Design review of a nanobody against an Aureispira tetratricopeptide repeat protein

A tryptophan on a helix was the landmark of this site on the tetratricopeptide repeat protein from Aureispira. Around it lay other aromatic and aliphatic side chains, along with a run of aspartates and glutamates.

The target sequence was: MNMKDDYPGDEVFDRIEELCDRGDAYMDEGKYRPALKRFWKAFDLLPAPKTQYPAGTWLLVCIGDINFQVQNYKGGVENLNKAKAFPEGAGNPFLHFRLAQCYFELDEKEAARTEFEQAFKVDGAAIFDDEDPKYWAFFQQKQ

The starting binder, a nanobody (VHH), was: DVQLQASGGGSVQAGGSLRLSCVASQNSAWPFWNGWYRQVPGSQRERVALIEMWWEDVAGSVEGRFTISRDNAKNSIYLQMNNLKPEDSAVYYCRAHRPQAYWGQGTQVTVSS

Predicted structure:
């Protein structure tokens, strides 16, 4: 099904890509605040209602991942949950995995387990590879 | 980190066809796919085809000749390239997010007259 409304147009998408390239460069330099500013600016370029656009999904997931990386776990929970309402958001294993990690670090263990289960349902044990072993150890525990 | 492996390039005469494939690594199934881009030496990389969950689109210069598709079970996207022209010669790159944008290593397409 082709949903023209799911595409913000070449001009807007080109600007989003340019901003994301700049944000990525800041990430490579370890400059998280300038990076976040670029990703939020890219998100703000989406026409209303923003929830129609898959670009909104991966922008919010990127922002939530940066929130996790800088230990702003509450920000990560907020933005990753928001991404669930965007196309391809709910059910995406990376989204659920990072959300689970944020909940875990906030000591919200029941929420963390729920989100890890969603990620595991899609990617299996492999999604835990290359992550802190504490998340896999937690997930393997019985409730 | 997710790695993207692009393949399927090669040499073909004008009018020919090629099918490009891009597979994401087993450790990072279901990246947020963007699509395919191409770059001719000395030029900026240009978007050729976009794919999102519910829609696809291709650049006007390849409309009717190229088709993008995805296979989530194989964690892959494809670019079917028909009626190739010499101006389609380029290195083709796949792109996705997880969470930053990242690229495949490229696959060369060469179309001779």
């Amino acid at each position: 099904m082709n949903m023209k409304d799911d595409y913000p147009g070449d001009e807007v998408f080109d600007r989003i890509e340019e901003l994301c390239d700049r944000g990525d460069a800041y990430m490579d330099e370890g400059k998280y605040r300038p990076a976040l500013k670029r990703f939020w600016k890219a998100f703000d370029l989406l026409p209303a209602p923003k929830t129609q656009y898959p670009a909104g999904t991966w922008l919010l997931v990127c922002i939530g991942d940066i929130n996790f990386q800088v230990q702003n776990y509450k920000g990560g929970v907020e933005n990753l949950n928001k991404a669930k309402a965007f196309p391809e958001g709910a059910g995406n294993p990376f989204l659920h995995f990072r959300l689970a990690q944020c909940y875990f670090e906030l000591d919200e263990k029941e929420a963390a387990r729920t989100e890890f289960e969603q990620a595991f349902k899609v990617d299996g044990a492999a999604i835990f590879d290359d992550e802190d072993p504490k998340y896999w150890a937690f997930f393997q525990q019985k409730q | 980190d997710v790695q993207l492996q692009a393949s399927g390039g090669g040499s073909v005469q004008a009018g020919g066809s090629l099918r490009l494939s891009c597979v994401a690594s087993q450790n990072s199934a279901w990246p947020f796919w963007n699509g395919w881009y191409r770059q001719v030496p000395g030029s900026q990389r240009e978007r050729v085809a976009l794919i999102e969950m519910w829609w696809e689109d291709v650049a006007g210069s390849v409309e009717g000749r190229f088709t993008i598709s995805r296979d989530n079970a194989k964690n892959s996207i494809y670019l079917q390239m028909n009626n190739l022209k010499p101006e389609d010669s380029a290195v083709y790159y796949c792109r996705a997010h997880r969470p930053q944008a990242y690229w495949g290593q490229g696959t060369q397409v060469t179309v001779s007259s």

All structures and binding effects described here were predicted by computer, and none was measured in a laboratory. Residues are numbered sequentially along each chain, not by an antibody scheme. Each variant was built on the best design so far, called the current lead, and compared with it. The starting design, which could not be placed on the target with confidence, held that role at the outset.

W54Y+P99N+A101V, with one swap in CDR2 and two in CDR3, ranked lower than the start. It shrank an aromatic ring, removed a rigid proline and added a branched side chain, but neither design had a reliable pose, so contacts could not explain the drop.

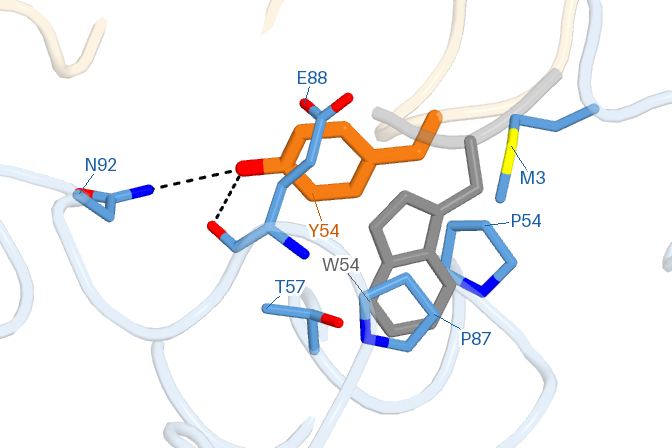
W54Y is overlaid near target P54, P87 and E88, with the old side chain gray, the new one orange and target residues blue. Throughout, dashed lines are the polar contacts of just the one model drawn; the text goes by what most predictions agree on, which may be fewer bonds.

H97Q, in CDR3, was predicted to be harmless but no help, and was not kept. Trading the imidazole ring for an amide left the binding mode unresolved.

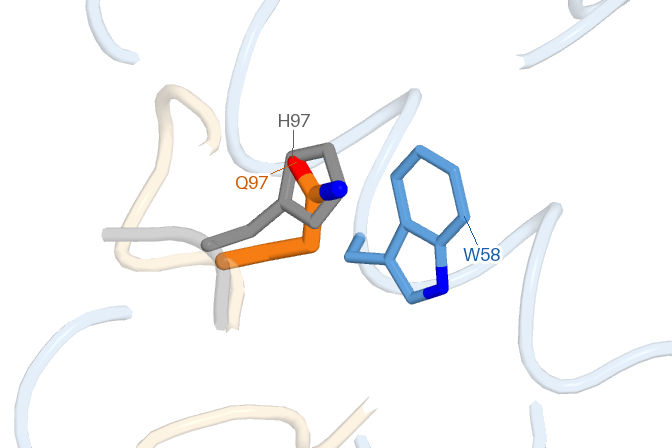
H97Q is shown beside target W58.

W30N+H97R+R98G was expected to hurt. It removed a large aromatic from CDR1 and in effect moved an arginine one place along CDR3, without settling how the binder sat.

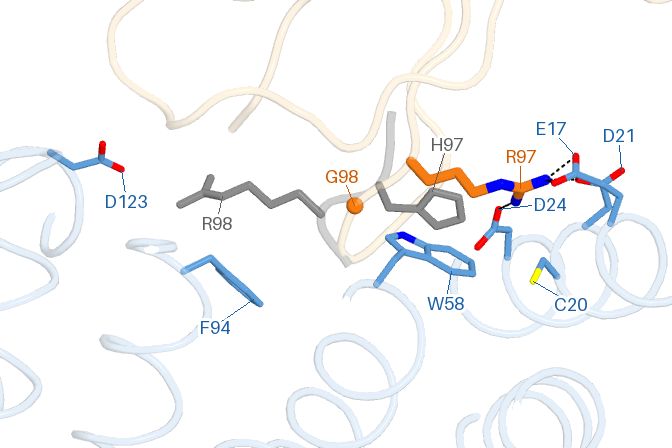
H97R and R98G appear with target residues including E17, D21, D24 and W58.

S28R+W30L+R95L ranked below the current lead. CDR1 gained a positive charge and lost a ring, while CDR3 gave up an arginine. No dependable interface emerged to show which change mattered.

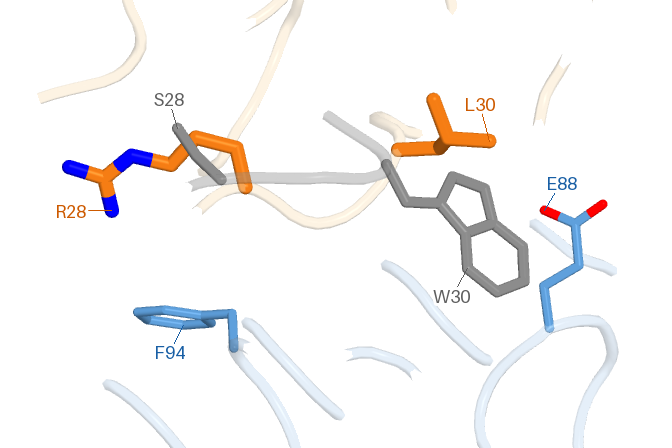
W30L and S28R are overlaid near target E88 and F94.

N34E+R95Q, in CDR1 and CDR3, was expected to reduce affinity. Both swaps made the binder more negative, which may have suited an acidic target poorly, although there was no trustworthy pose to confirm this.

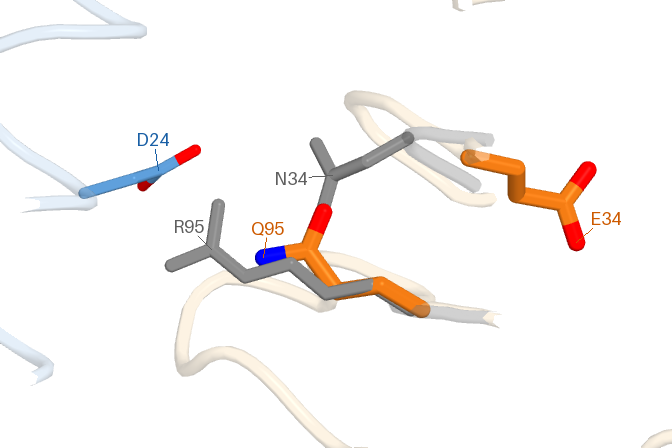
R95Q and N34E are overlaid with target D24 in view.

F32K+M53D+R98N, one swap in each CDR, was predicted to be harmful. Two hydrophobic side chains became charged and an arginine became neutral. The binder's placement stayed uncertain, and so did the cause.

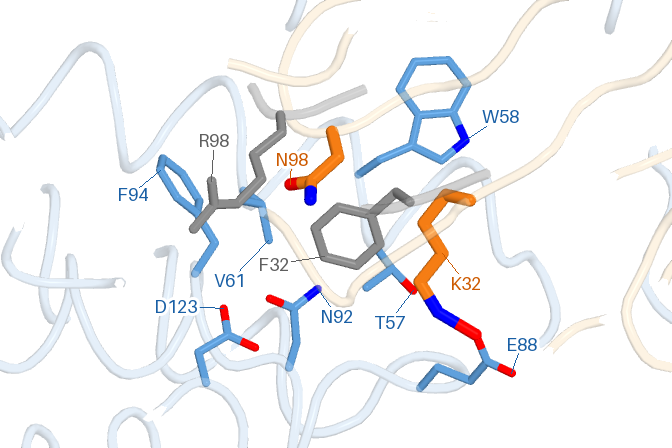
F32K and R98N are drawn with target residues including W58, V61, N92 and F94.

E52I, in CDR2, left the ranking about where it was. Replacing the acid with a hydrophobic side chain produced no convincing pose, and the starting design remained the current lead.

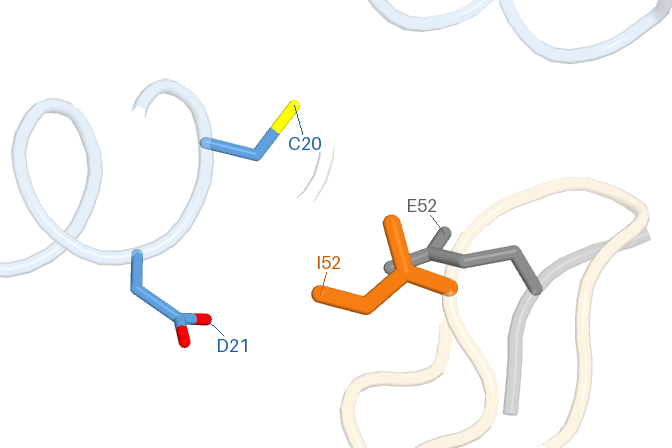
E52I is overlaid near target C20 and D21.

W30D+W55I+Q100R ranked higher and became the current lead, now with a defined pose. In CDR3, R100 formed salt bridges with target D24 and D28, hydrogen-bonded to the D24 backbone and lay against D24 and M27. Arginine suits such a spot because it offers a positive tip on a long stem that can pack. In CDR2, I55 nestled against target D6, Y7 and P54, whereas D30 in CDR1 made no lasting contact. The swaps arrived together, so none could take sole credit.

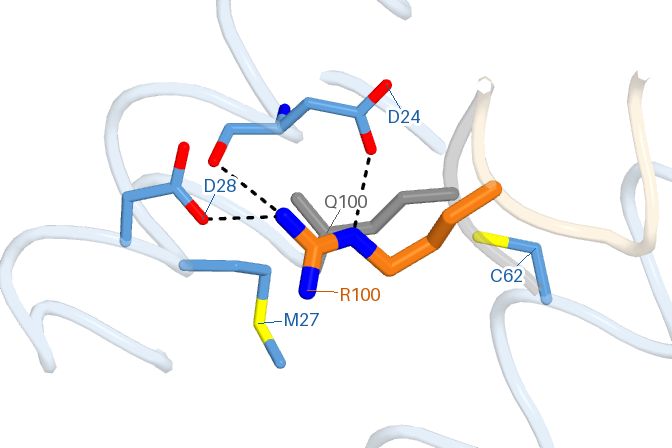
Q100R is shown with target D24, M27, D28 and C62.

H97Q, applied to this new lead, ranked far lower. Binder H97 had rested on target W58, and with glutamine there the whole pose became uncertain. In this version of the binder, the contact between the two rings may have been needed to steady CDR3.

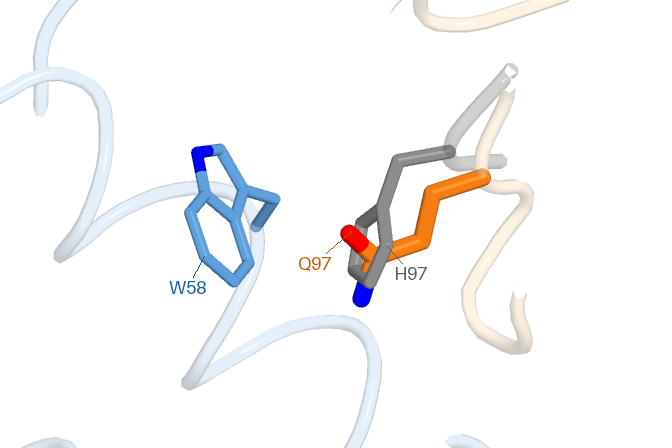
H97Q is overlaid next to target W58.

F32Y+R95Q was expected to reduce affinity sharply. In the current lead, F32 of CDR1 packed against target W58, V61 and N92, while R95 of CDR3 formed salt bridges with target E17 and D21. The variant could no longer be placed reliably. Losing the charge pairing was a plausible cause, but so was adding a hydroxyl to a largely nonpolar contact.

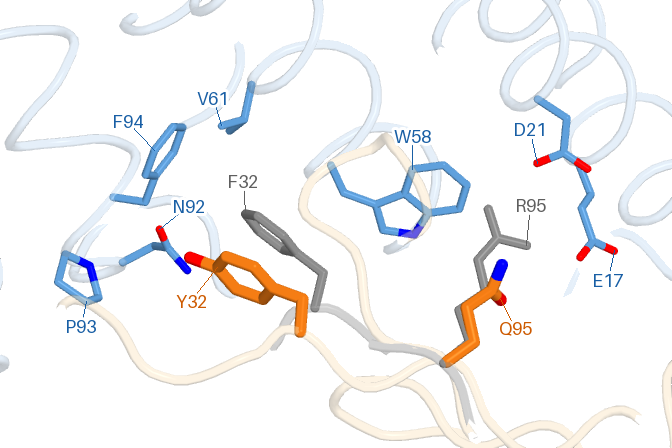
F32Y and R95Q are overlaid among target residues including E17, D21, W58, V61 and N92.

W33F+M53A+D57V was predicted to be very helpful, and all three swaps were carried forward. In CDR2, D57 had sat close to target D10, acid beside acid; valine removed that likely repulsion and still touched target Y7. The small A53 retained methionine's contacts with target P54 and E88 but not P87. In CDR1, W33 had lain against target F13 and W58, whereas F33 found no consistent partner.

Elsewhere, binder F32 reached target T57, and hydrogen bonds appeared between the binder's D30 backbone and target N92, and between framework R47 and target Y7. Charge relief and a better fit from smaller side chains may both have contributed.

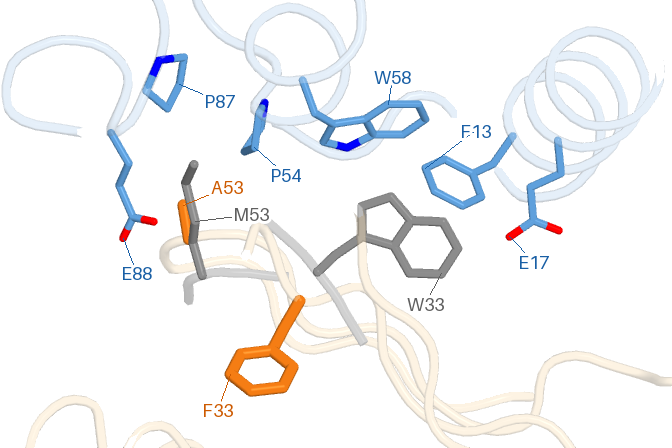
M53A and W33F appear with target F13, E17, P54, W58, P87 and E88.

E52I, on this background, was expected to enhance affinity and joined the current lead. Glutamate had touched target F13 and P54 and hydrogen-bonded to W58; isoleucine instead settled onto target P54 and A55. Binder F33 now met target F13 and W58, and binder W54 met target P54. The gain came despite the loss of hydrogen bonds from binder D30 to target N92 and binder W54 to target D6, and of binder F32's contact with target T57. A nonpolar side chain probably suited this patch better than an acid, but only once the binder had a defined pose, since the same swap had done nothing for the start.

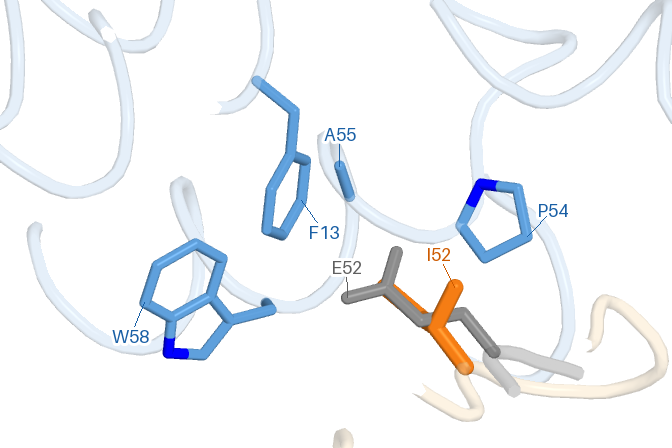
E52I is shown with target F13, P54, A55 and W58.

H97Q+R98G ranked higher, and both CDR3 swaps were kept. Q97 lay on target W58 as histidine had. R98 had only grazed target F94, and G98 only brushed W58 and C62. Binder F32 regained target T57, while binder P99 lost its backbone hydrogen bond to target W58 and its packing with V61 and C62. These contacts did not readily explain the gain. Glycine may have let the loop accommodate Q97, or the swaps adopted since H97Q was last tried may have made histidine dispensable.

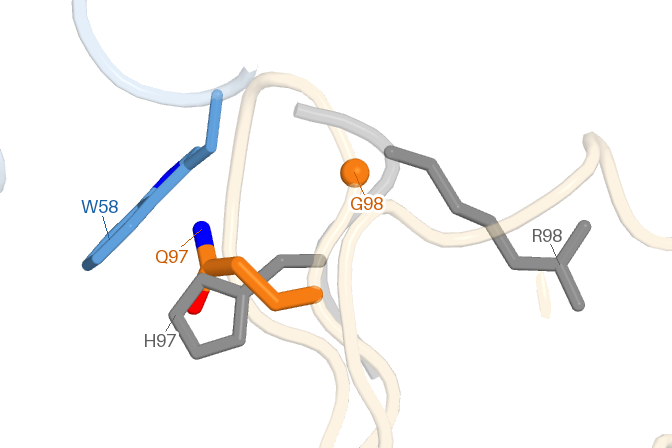
H97Q and R98G are drawn beside target W58.

F32W+L50I was expected to hurt and was dropped. W32 in CDR1 touched the same target residues as phenylalanine had (T57, W58, V61 and N92), and I50 in CDR2 stayed on target Y7 and F13. Binder R47 even added packing against target E17. The contacts therefore gave no clear reason, though the larger ring or the altered branching may have fitted less comfortably.

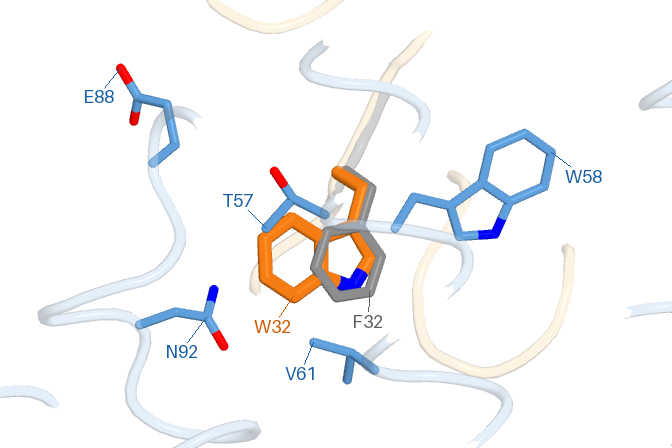
F32W is shown among target T57, W58, V61, E88 and N92.

D30R+A53S+W54D made little difference to the ranking, so the current lead stood. In CDR1, D30 had scarcely reached target N92, and arginine held no steady contact. In CDR2, S53 stayed on target P54 and added a hydrogen bond to E88, while D54 gave up tryptophan's packing with target D6 and P87 and brought a negative charge near E88. Gain and loss may have cancelled.

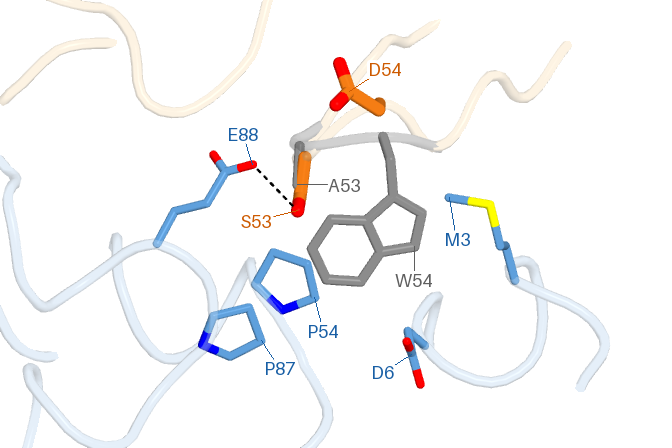
A53S and W54D appear with target M3, D6, P54, P87 and E88.

F32W+A101R was predicted to be very harmful and was not adopted. In CDR3, A101 had just skimmed target D24, whereas R101 formed salt bridges with target D21 and D24, and binder R95 gained packing on target E17. However, binder R100 lost its own bridge to D24, suggesting that the neighboring arginines competed. In CDR1, W32 kept target W58 and V61 but left T57 and N92 for C62. Either disturbance could have outweighed the new charge pairs.

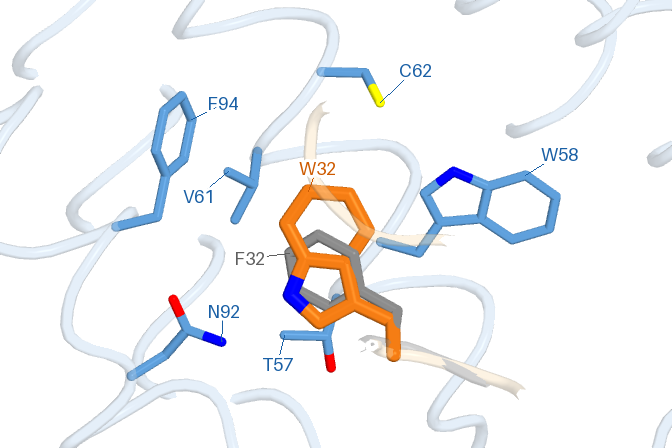
F32W is drawn with target T57, W58, V61, C62, N92 and F94.

The best design overall was the lead that emerged from H97Q+R98G. It carried W30D+W33F+E52I+M53A+W55I+D57V+H97Q+R98G+Q100R, ranked far higher than the start and had a confidently predicted interface.

Its sequence was: DVQLQASGGGSVQAGGSLRLSCVASQNSADPFFNGWYRQVPGSQRERVALIIAWIEVVAGSVEGRFTISRDNAKNSIYLQMNNLKPEDSAVYYCRAQGPRAYWGQGTQVTVSS

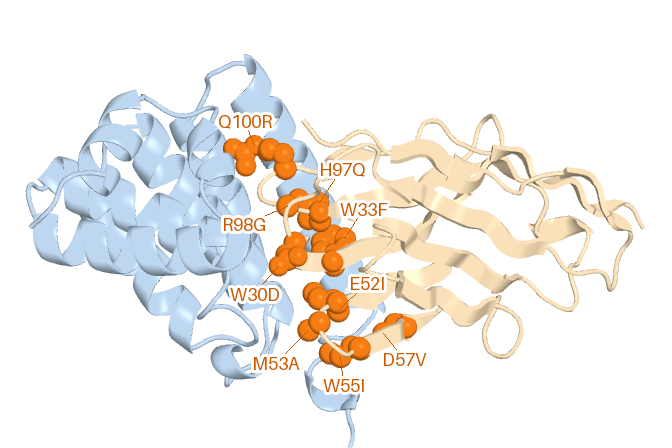
The whole final complex is shown with the target pale blue, the binder pale orange and side chains that differ from the start as orange spheres.

Taken together, the predictions favored a binder that met the target's acidic helix with well-spaced positive charges. Framework R47 paired with target D10, D14 and E17, R95 with target E17 and D21, and R100 with target D24, while framework Y37 hydrogen-bonded to target E17. Around target W58, the favored design used moderate-sized rings at binder F32 and F33, with Q97 alongside, a flexible G98 next to it and P99 on target F94. Across target Y7, F13, P54 and A55, it offered a largely nonpolar CDR2 made of L50, I52, A53, I55 and V57, with W54 reaching target D6 and P87. Of the retained swaps, only E52I showed its predicted benefit in isolation.

The predictions argued against acids at binder positions 52 and 57, an extra arginine at 101, and replacing F32 or R95, although most of that evidence came from combined swaps. They also favored retesting a swap after its surroundings changed, since E52I and H97Q each fared differently depending on the rest of the binder.